# Mutational analysis of a minibinder against the sigma factor SigS

The target was the RNA polymerase sigma factor SigS from Lewinellaceae, possibly one domain of it. The site was mostly helical, combining hydrophobic and charged side chains, with a loop alongside. All structures and binding effects described here were computed, not measured.

Target sequence: MPLPHPDHRYLTALRENDSQTLEALYRLASPGVQQWVLANGGTMADARDLFQEALISLHRSAHQPDFCLQCPIGALIFTICRNQWISQLRRKKREAEVRKIEAERYIPESATVSAYERWEEDQLEKQRLDATLAQLSETCQQLLRLLARGISPAEAAERLGMSNANTVYRRKNACLTRWRELLEAK

Starting binder, a 68-residue design with three helices: MTRSEQFDLLVRANNAGDISFQEFDNLARAMLRVTNPKAGPPQPAAERRERRLREVLRKYRAIVEAAA

Computed backbone of the complex, before any changes:
């Protein structure tokens, strides 16, 4: 395992909600983000919001036990802000500005940025699956959660007030059919 | 193979007892990633899970096609 970048201390401190660390990160990285956002169609308010969202993202990733920072933390923060701004421009249908930004030869500086982007995409896919599960009936949600924890159909029947394991089996299949339909619907 | 088709094959594997529901849930997450055109290359742990997904899908696709 490669050695972490010395800036990894900021991730550790973020996990512990250290306010001095947050202030240090603002001082270290906010000016570069501000300058870039202003040059790329945003306002100071946009830059502050992007930076705040980047810190929230870092806080979540700092709780991932195998996430290891191998680049300056300012480079990661900038990449998060850049990606988020591009996403906002697309939502606002400002495609000419997106094309200008993407025409610049921007390459993530390190394996850490690539690993963070892969982690973020995996989290989004998990959220999509969980959000679709939440659209099922309450009974389906309870049943599928019990089964995912390894609870037997017979025990699930007792906990949910169903007649027997066969009833659980039939309900599970109905729940999964509905879940598939919702995943197709987007 | 479509996402819906992959999901149905995973359900068959779970109903047959070849995979637990816990494994079904893990493989369904892998299915969402591999069918996402924006996904990057997998991390090493994801490679093992995606290999397992392909094995299960291959087996149950063959079973379904033989039954047709």
């Amino acid at each position: 395992m490669p050695l972490p970048h010395p800036d990894h201390r900021y991730l550790t401190a973020l996990r512990e909600n250290d306010s001095q660390t947050l202030e240090a990160l603002y001082r270290l990285a906010s000016p570069g983000v501000q300058q870039w956002v202003l040059a790329n169609g945003g306002t100071m308010a946009d830059a502050r919001d992007l930076f705040q969202e980047a810190l929230i993202s870092l806080h979540r990733s700092a709780h991932q036990p195998d996430f290891c920072l191998q680049c300056p933390i300012g480079a990661l923060i900038f990449t998060i802000c850049r990606n988020q701004w591009i996403s906002q421009l697309r939502r606002k249908k400002r495609e000419a500005e997106v094309r200008k930004i993407e025409a610049e030869r921007y390459i993530p500086e390190s394996a850490t940025v690539s690993a963070y982007e892969r982690w973020e995409e995996d989290q989004l896919e998990k959220q999509r699956l969980d959000a679709t599960l939440a659209q099922l009936s309450e009974t389906c949600q309870q049943l599928l959660r019990l089964l995912a924890r390894g609870i037997s159909p017979a025990e699930a029947a007792e906990r949910l007030g169903m007649s027997n394991a066969n009833t659980v089996y039939r309900r599970k299949n109905a729940c999964l059919t509905r879940w598939r339909e919702l995943l197709e619907a987007k | 193979m479509t996402r819906s088709e992959q999901f149905d094959l995973l359900v068959r594997a779970n109903n047959a007892g070849d995979i637990s529901f816990q494994e079904f849930d893990n493989l369904a997450r892998a299915m969402l990633r591999v069918t996402n055109p924006k996904a990057g290359p997998p991390q090493p742990a994801a490679e093992r899970r995606e290999r397992r997904l392909r094995e299960v899908l291959r087996k149950y696709r063959a079973i379904v096609e033989a039954a047709a």

Each variant was built on and compared with the template, the best design up to that point. Mutations are always in the binder. Three-letter residue names refer to the target unless marked as the binder's.

## The hydrophobic face and its borders

The first variant changed asparagine 15 to leucine and phenylalanine 21 to isoleucine. The asparagine had hydrogen-bonded to Lys172 and Asn173, while the phenylalanine lay against Leu144, Leu147, Ala148, Lys172 and Leu176. Predicted binding was sharply reduced, and the binder could not be placed reliably. Losing either the polar bonds or the broad ring could have been responsible.

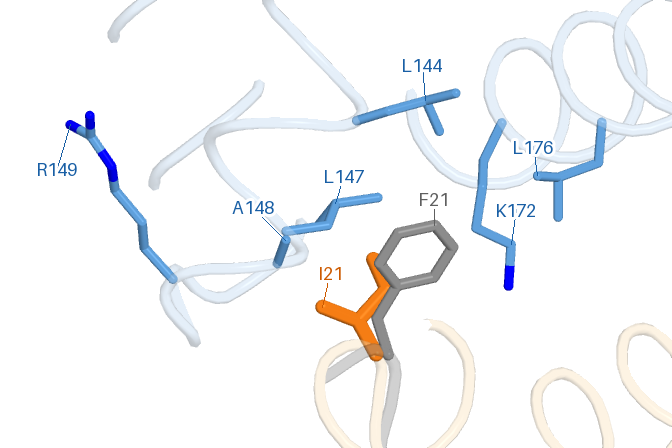
Phenylalanine 21 to isoleucine, overlaid on the earlier pose near Leu144, Leu147 and Leu176, with the old side chain gray, the new one orange and target residues blue. These views use one predicted model apiece and draw its polar contacts as dashes; the text counts only contacts that most of the models share.

Next, phenylalanine 7 to leucine was paired with asparagine 36 to histidine. The ring had contacted Leu176, Trp179, Arg180 and Leu183, whereas the asparagine only grazed Arg128. This variant scored far below the template and had no dependable pose. Leucine may have underfilled the hydrophobic patch, although its effect was not isolated.

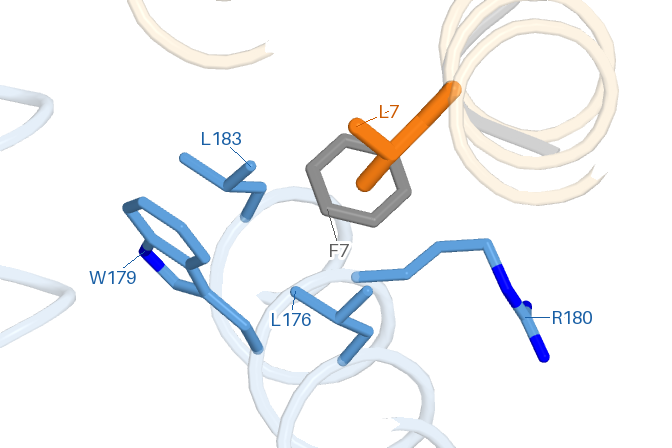
Phenylalanine 7 to leucine, overlaid on the earlier pose near Leu176, Trp179, Arg180 and Leu183.

Alanine 28 to leucine and glutamine 43 to tyrosine replaced a helix 2 residue with no stable contact and a loop residue that brushed Arg118. Predicted binding improved, and the variant became the template. The leucine reached Leu129 and Trp179, the tyrosine rested on Arg118 and Trp119, and binder Arg48 and Arg49 formed salt bridges with Asp66 and Asp122, respectively. Both larger side chains probably covered previously unused surface.

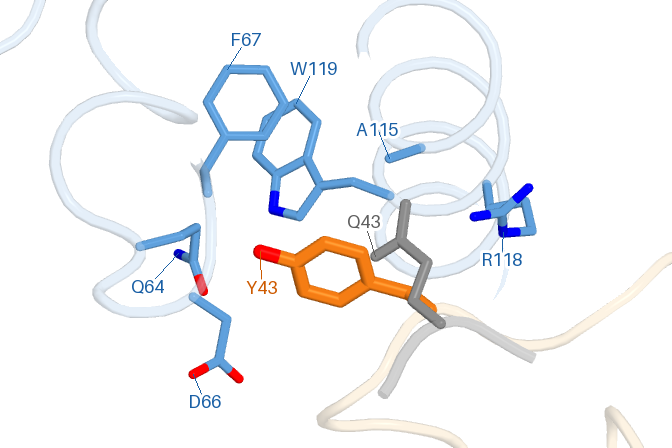
Glutamine 43 to tyrosine near Asp66, Arg118 and Trp119, with the old binder overlaid on the new pose.

Glutamine 22 to valine and leucine 28 to tryptophan altered a contact with Ala148 and the new packing against Leu129 and Trp179. The pair was predicted to destabilize the complex. Valine made only glancing contacts, and tryptophan exchanged Trp179 for Leu183, which binder Phe7 no longer reached. The indole may have crowded that surface.

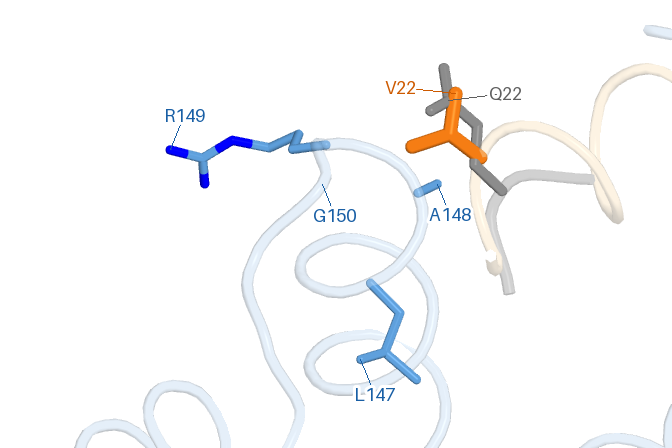
Glutamine 22 to valine near Leu147, Ala148, Arg149 and Gly150.

Arginine 3 had hydrogen-bonded to the Leu183 backbone, and arginine 49 had paired with Asp122. With arginine 3 to tyrosine and arginine 49 to lysine, the design was less likely to bind, by the model. Lysine kept the salt bridge, while tyrosine lay against Leu183 and Glu184, perhaps a poor trade for the hydrogen bond.

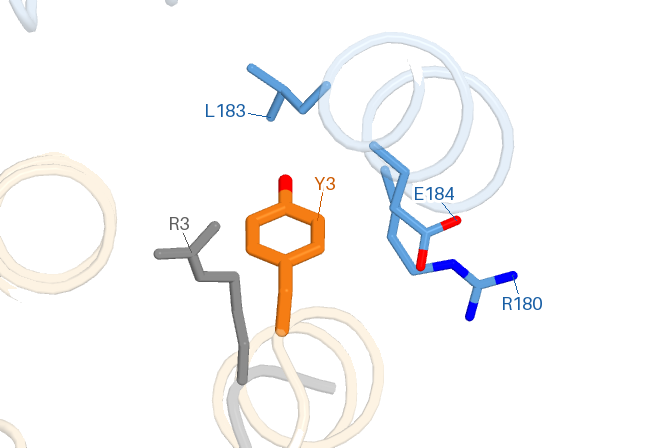
Arginine 3 to tyrosine near Arg180, Leu183 and Glu184.

Arginine 12 to leucine affected a residue with no persistent contact, and aspartate 25 to threonine one at the fringe of Leu129 and Trp179. The variant scored above the template and replaced it. Neither position gained contacts, though binder Asp8 now rested on Arg180 and binder Tyr43 on Asp66. Removing a charge beside hydrophobic surface may have helped.

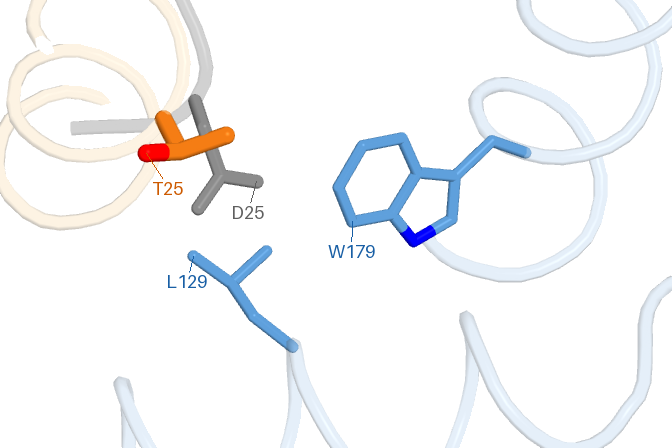
Aspartate 25 to threonine near Leu129 and Trp179.

## The charged surfaces and the binder loop

Serine 4 to alanine was combined with arginine 33 to glutamine. The serine had touched Arg180 and hydrogen-bonded to Glu184; the arginine had no steady partner. Predicted binding was reduced. Glutamine reached Arg118, Glu121 and Asp122, but alanine scarcely met the target. The lost hydroxyl, or the lost positive charge near acidic residues, could explain the decline.

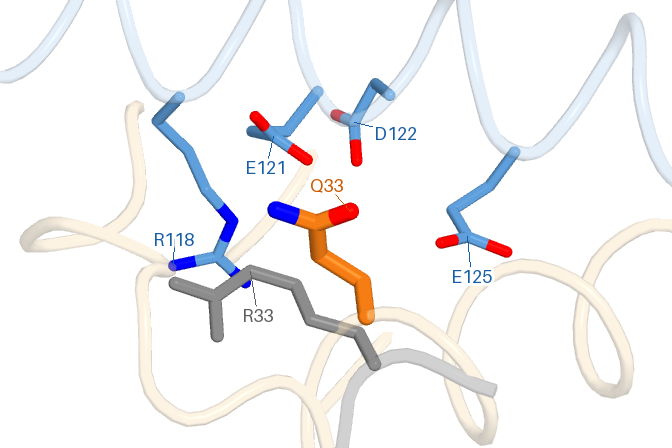
Arginine 33 to glutamine near Arg118, Glu121, Asp122 and Glu125.

Proline 41 to aspartate and arginine 49 to tyrosine changed the residues engaging Arg118 and Asp122, respectively. The variant scored below the template. Aspartate found no lasting partner, and tyrosine lay against Pro65 with no salt bridge. Removing proline may also have loosened the binder loop.

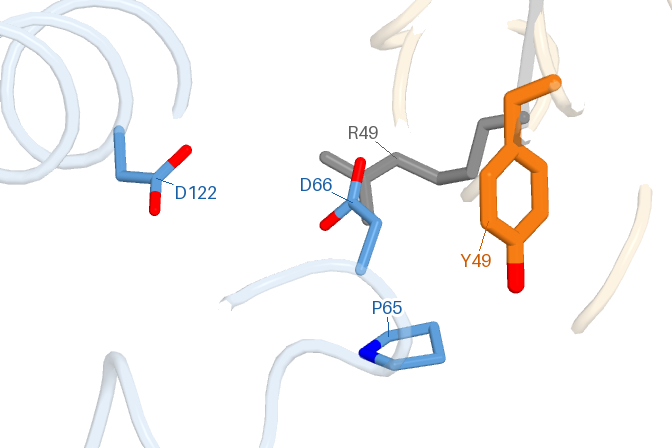
Arginine 49 to tyrosine near Pro65, Asp66 and Asp122.

Serine 4 to aspartate and leucine 32 to phenylalanine replaced the hydrogen bond partner of Glu184 and a side chain resting on Leu129 and Leu183. Together they were predicted to destabilize the complex severely. The ring kept both leucine contacts and added Glu125, but aspartate sat close to Glu184, and helix 1 lost contacts with Arg180 and Leu183. Charge repulsion was a likely contributor.

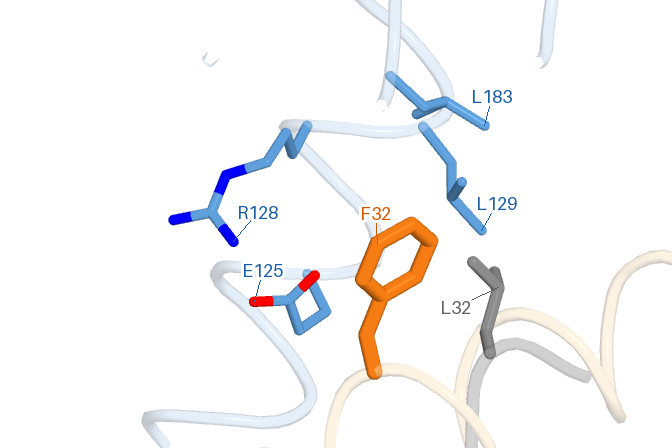
Leucine 32 to phenylalanine near Glu125, Arg128, Leu129 and Leu183.

Glutamine 22 to leucine, at a position skimming Ala148, accompanied arginine 49 to tyrosine, at the Asp122 salt bridge. Predicted binding was essentially unchanged, and the template was retained. Leucine met Pro4, Pro6, His8 and Arg9 at the target's N-terminus, and tyrosine met Pro6 and Trp119. This new packing may have offset the missing salt bridge.

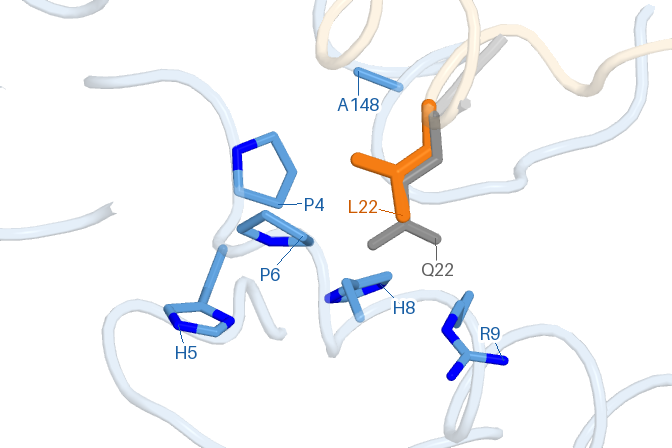
Glutamine 22 to leucine near Pro4, Pro6, His8 and Arg9, with the old binder overlaid on the new pose.

Tyrosine 43 to phenylalanine was tested with alanine 46 to valine. The tyrosine had contacted Asp66, Arg118 and Trp119 and hydrogen-bonded to the Phe67 backbone; the alanine lay just within reach of Asp122. The model rated this variant less likely to bind. Phenylalanine kept Arg118 but otherwise moved to Cys68 and Gln70, suggesting that the hydroxyl had positioned the ring. Valine only brushed Asp66.

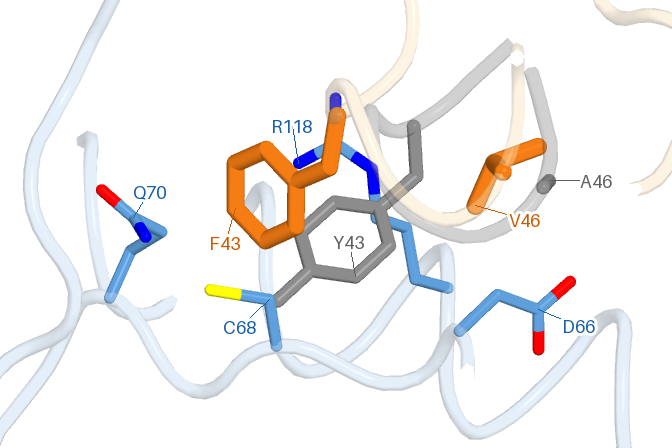
Tyrosine 43 to phenylalanine and alanine 46 to valine near Asp66, Cys68, Gln70 and Arg118, with the old binder overlaid on the new pose.

Asparagine 15 to aspartate altered the hydrogen bonding to Lys172 and Asn173, and arginine 29 to asparagine altered a residue that paired with Asp122 and touched Lys126. Predicted binding fell. Aspartate hardly engaged Lys172 despite its opposite charge, and the new asparagine bonded to the Lys126 backbone but left Asp122. Either loss may have mattered.

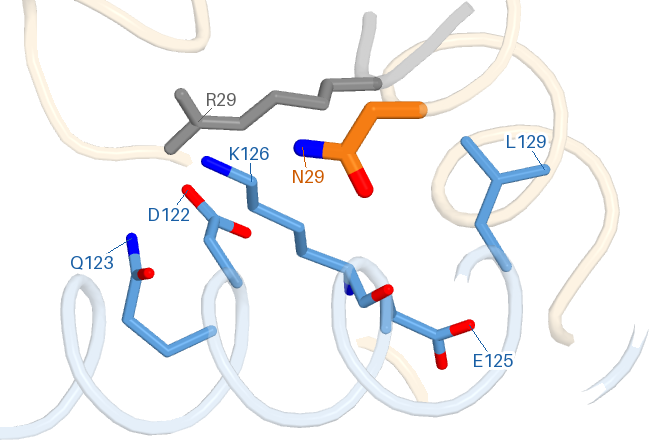
Arginine 29 to asparagine near Asp122, Glu125 and Lys126.

## Helix 3 and the interface margins

Leucine 53 to phenylalanine and glutamate 55 to arginine changed helix 3 positions with no regular target contact. The pair was predicted to stabilize the complex and was carried into the template. Neither new residue engaged the target, so the contacts did not explain the gain.

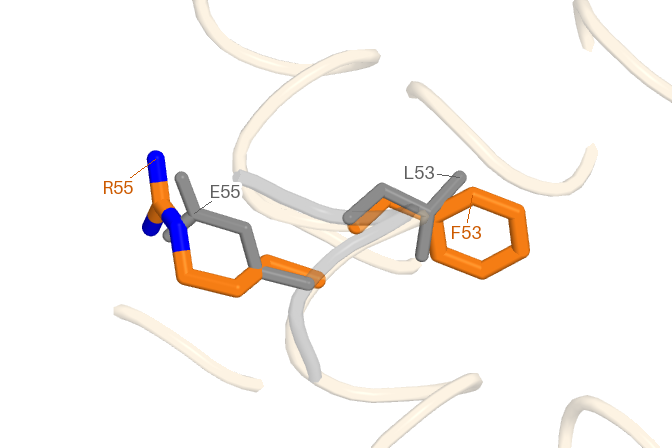
Leucine 53 to phenylalanine and glutamate 55 to arginine, with no target residue close enough to draw.

Arginine 3 to lysine and glutamine 22 to phenylalanine involved the bond to the Leu183 backbone and the faint contact with Ala148. The variant scored about level with the template, which stayed in place. Lysine preserved the hydrogen bond and phenylalanine remained peripheral, consistent with the neutral result.

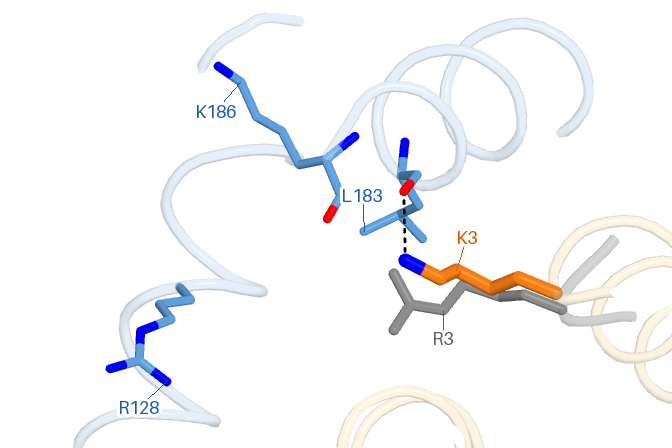
Arginine 3 to lysine near Arg128, Leu183 and Lys186.

Proline 41 to alanine and alanine 46 to valine modified the packing on Arg118 and the marginal contact with Asp122. Predicted binding was reduced. The new alanine bonded to Arg118 through its backbone and valine remained marginal, while binder Tyr43 left Asp66. A more flexible loop, or valine's poorer fit to a helix, might have been the cause.

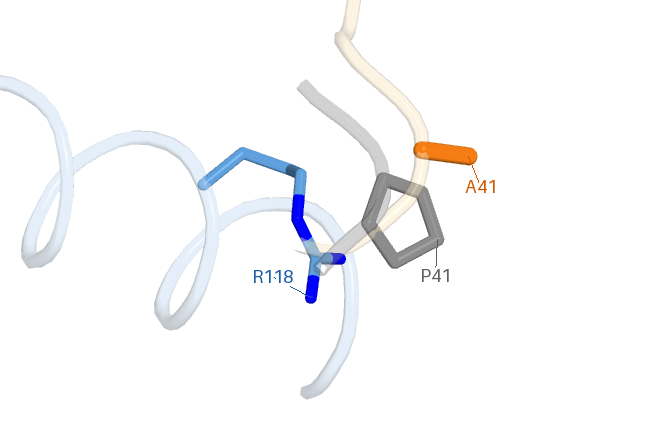
Proline 41 to alanine near Arg118.

Phenylalanine 21 to isoleucine, in the patch around Leu144 and Leu176, was then paired with alanine 46 to glutamate, beside Asp122. The design scored below the template. Isoleucine reached neither of those leucines, and glutamate gained a salt bridge with Arg118 but approached the like charge of Asp122. Both lost packing and repulsion were plausible causes.

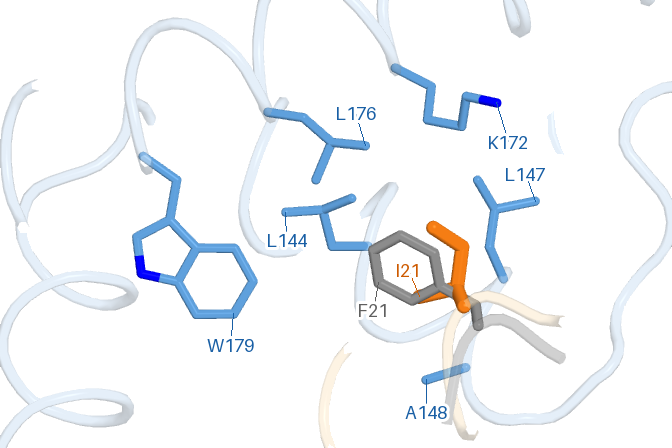
Phenylalanine 21 to isoleucine near Leu144, Leu147, Ala148 and Leu176.

Proline 41 to glutamate and proline 44 to alanine replaced residues resting on Arg118 and Asp66. By the model, this variant was much less likely to bind. Neither replacement held a contact, and the binder shifted on the target. The prolines may have kept the loop and the start of helix 3 in shape.

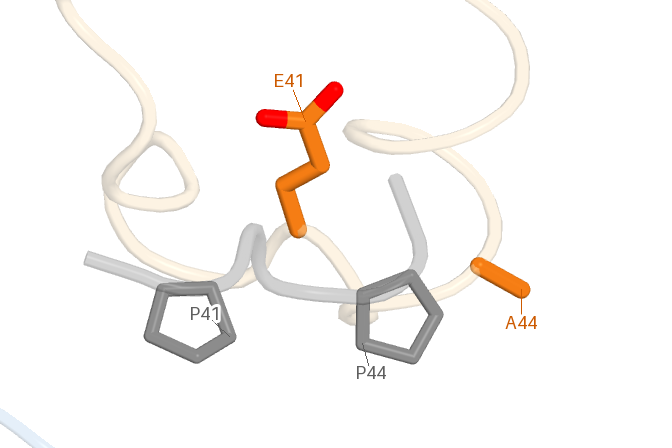
Proline 41 to glutamate and proline 44 to alanine, with the old binder overlaid on the new pose and no target residue close enough to draw.

Alanine 46 to threonine and arginine 49 to lysine changed a slight contact and a salt bridge, both with Asp122. Predicted binding dropped steeply, and both positions disengaged. Lysine had kept this bridge in an earlier variant, so threonine or the combination may have disturbed helix 3.

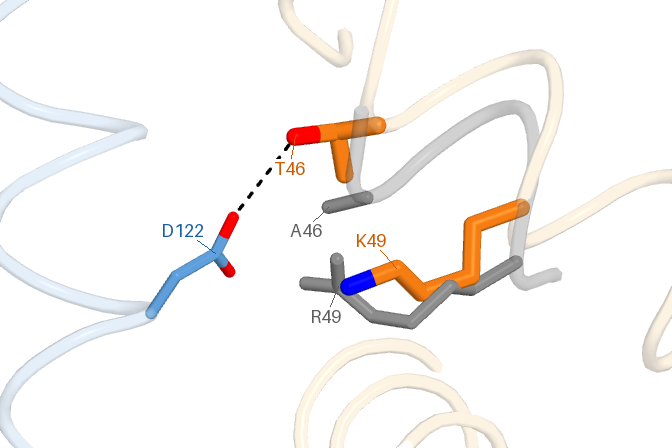
Alanine 46 to threonine and arginine 49 to lysine near Asp122.

## What the predictions favored

The best design carried six mutations: arginine 12 to leucine, aspartate 25 to threonine, alanine 28 to leucine, glutamine 43 to tyrosine, leucine 53 to phenylalanine and glutamate 55 to arginine. It scored far above the starting binder, with a confidently modelled interface.

Final sequence: MTRSEQFDLLVLANNAGDISFQEFTNLLRAMLRVTNPKAGPPYPAAERRERRFRRVLRKYRAIVEAAA

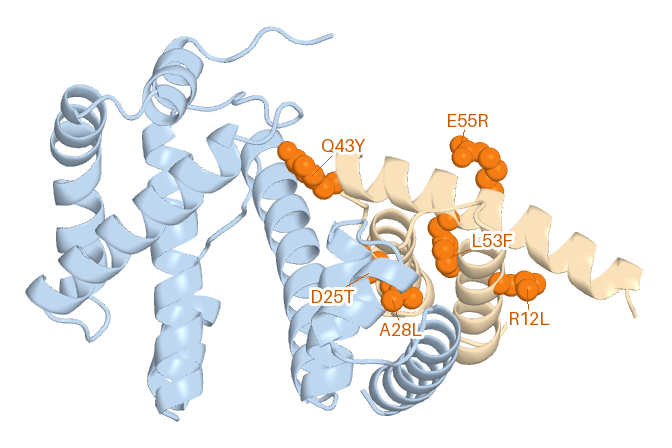
The final complex, with the target pale blue, the binder pale orange and side chains that differ from the start as orange spheres.

Because mutations came in pairs, preferences at single positions remained inferences. The predictions favored a hydrophobic center, with binder Phe7, Phe21, Leu28 and Leu32 covering the target surface formed by Leu129, Leu144, Leu147, Leu176, Trp179 and Leu183. Around it, they favored neutral hydrogen-bonding groups: binder Ser4 for Glu184, Asn15 for Lys172 and Tyr43 for the Phe67 backbone. Binder Arg29, Arg33, Arg48 and Arg49 complemented the target's acidic Asp66, Glu121, Asp122 and Glu125, while binder Pro41 and Pro44 rested on Arg118 and Asp66.

The changes to avoid, by these predictions, were shrinking the central phenylalanines, enlarging binder positions 28, 32 or 46, replacing the prolines, and placing acidic side chains beside the target's Glu184 or Asp122.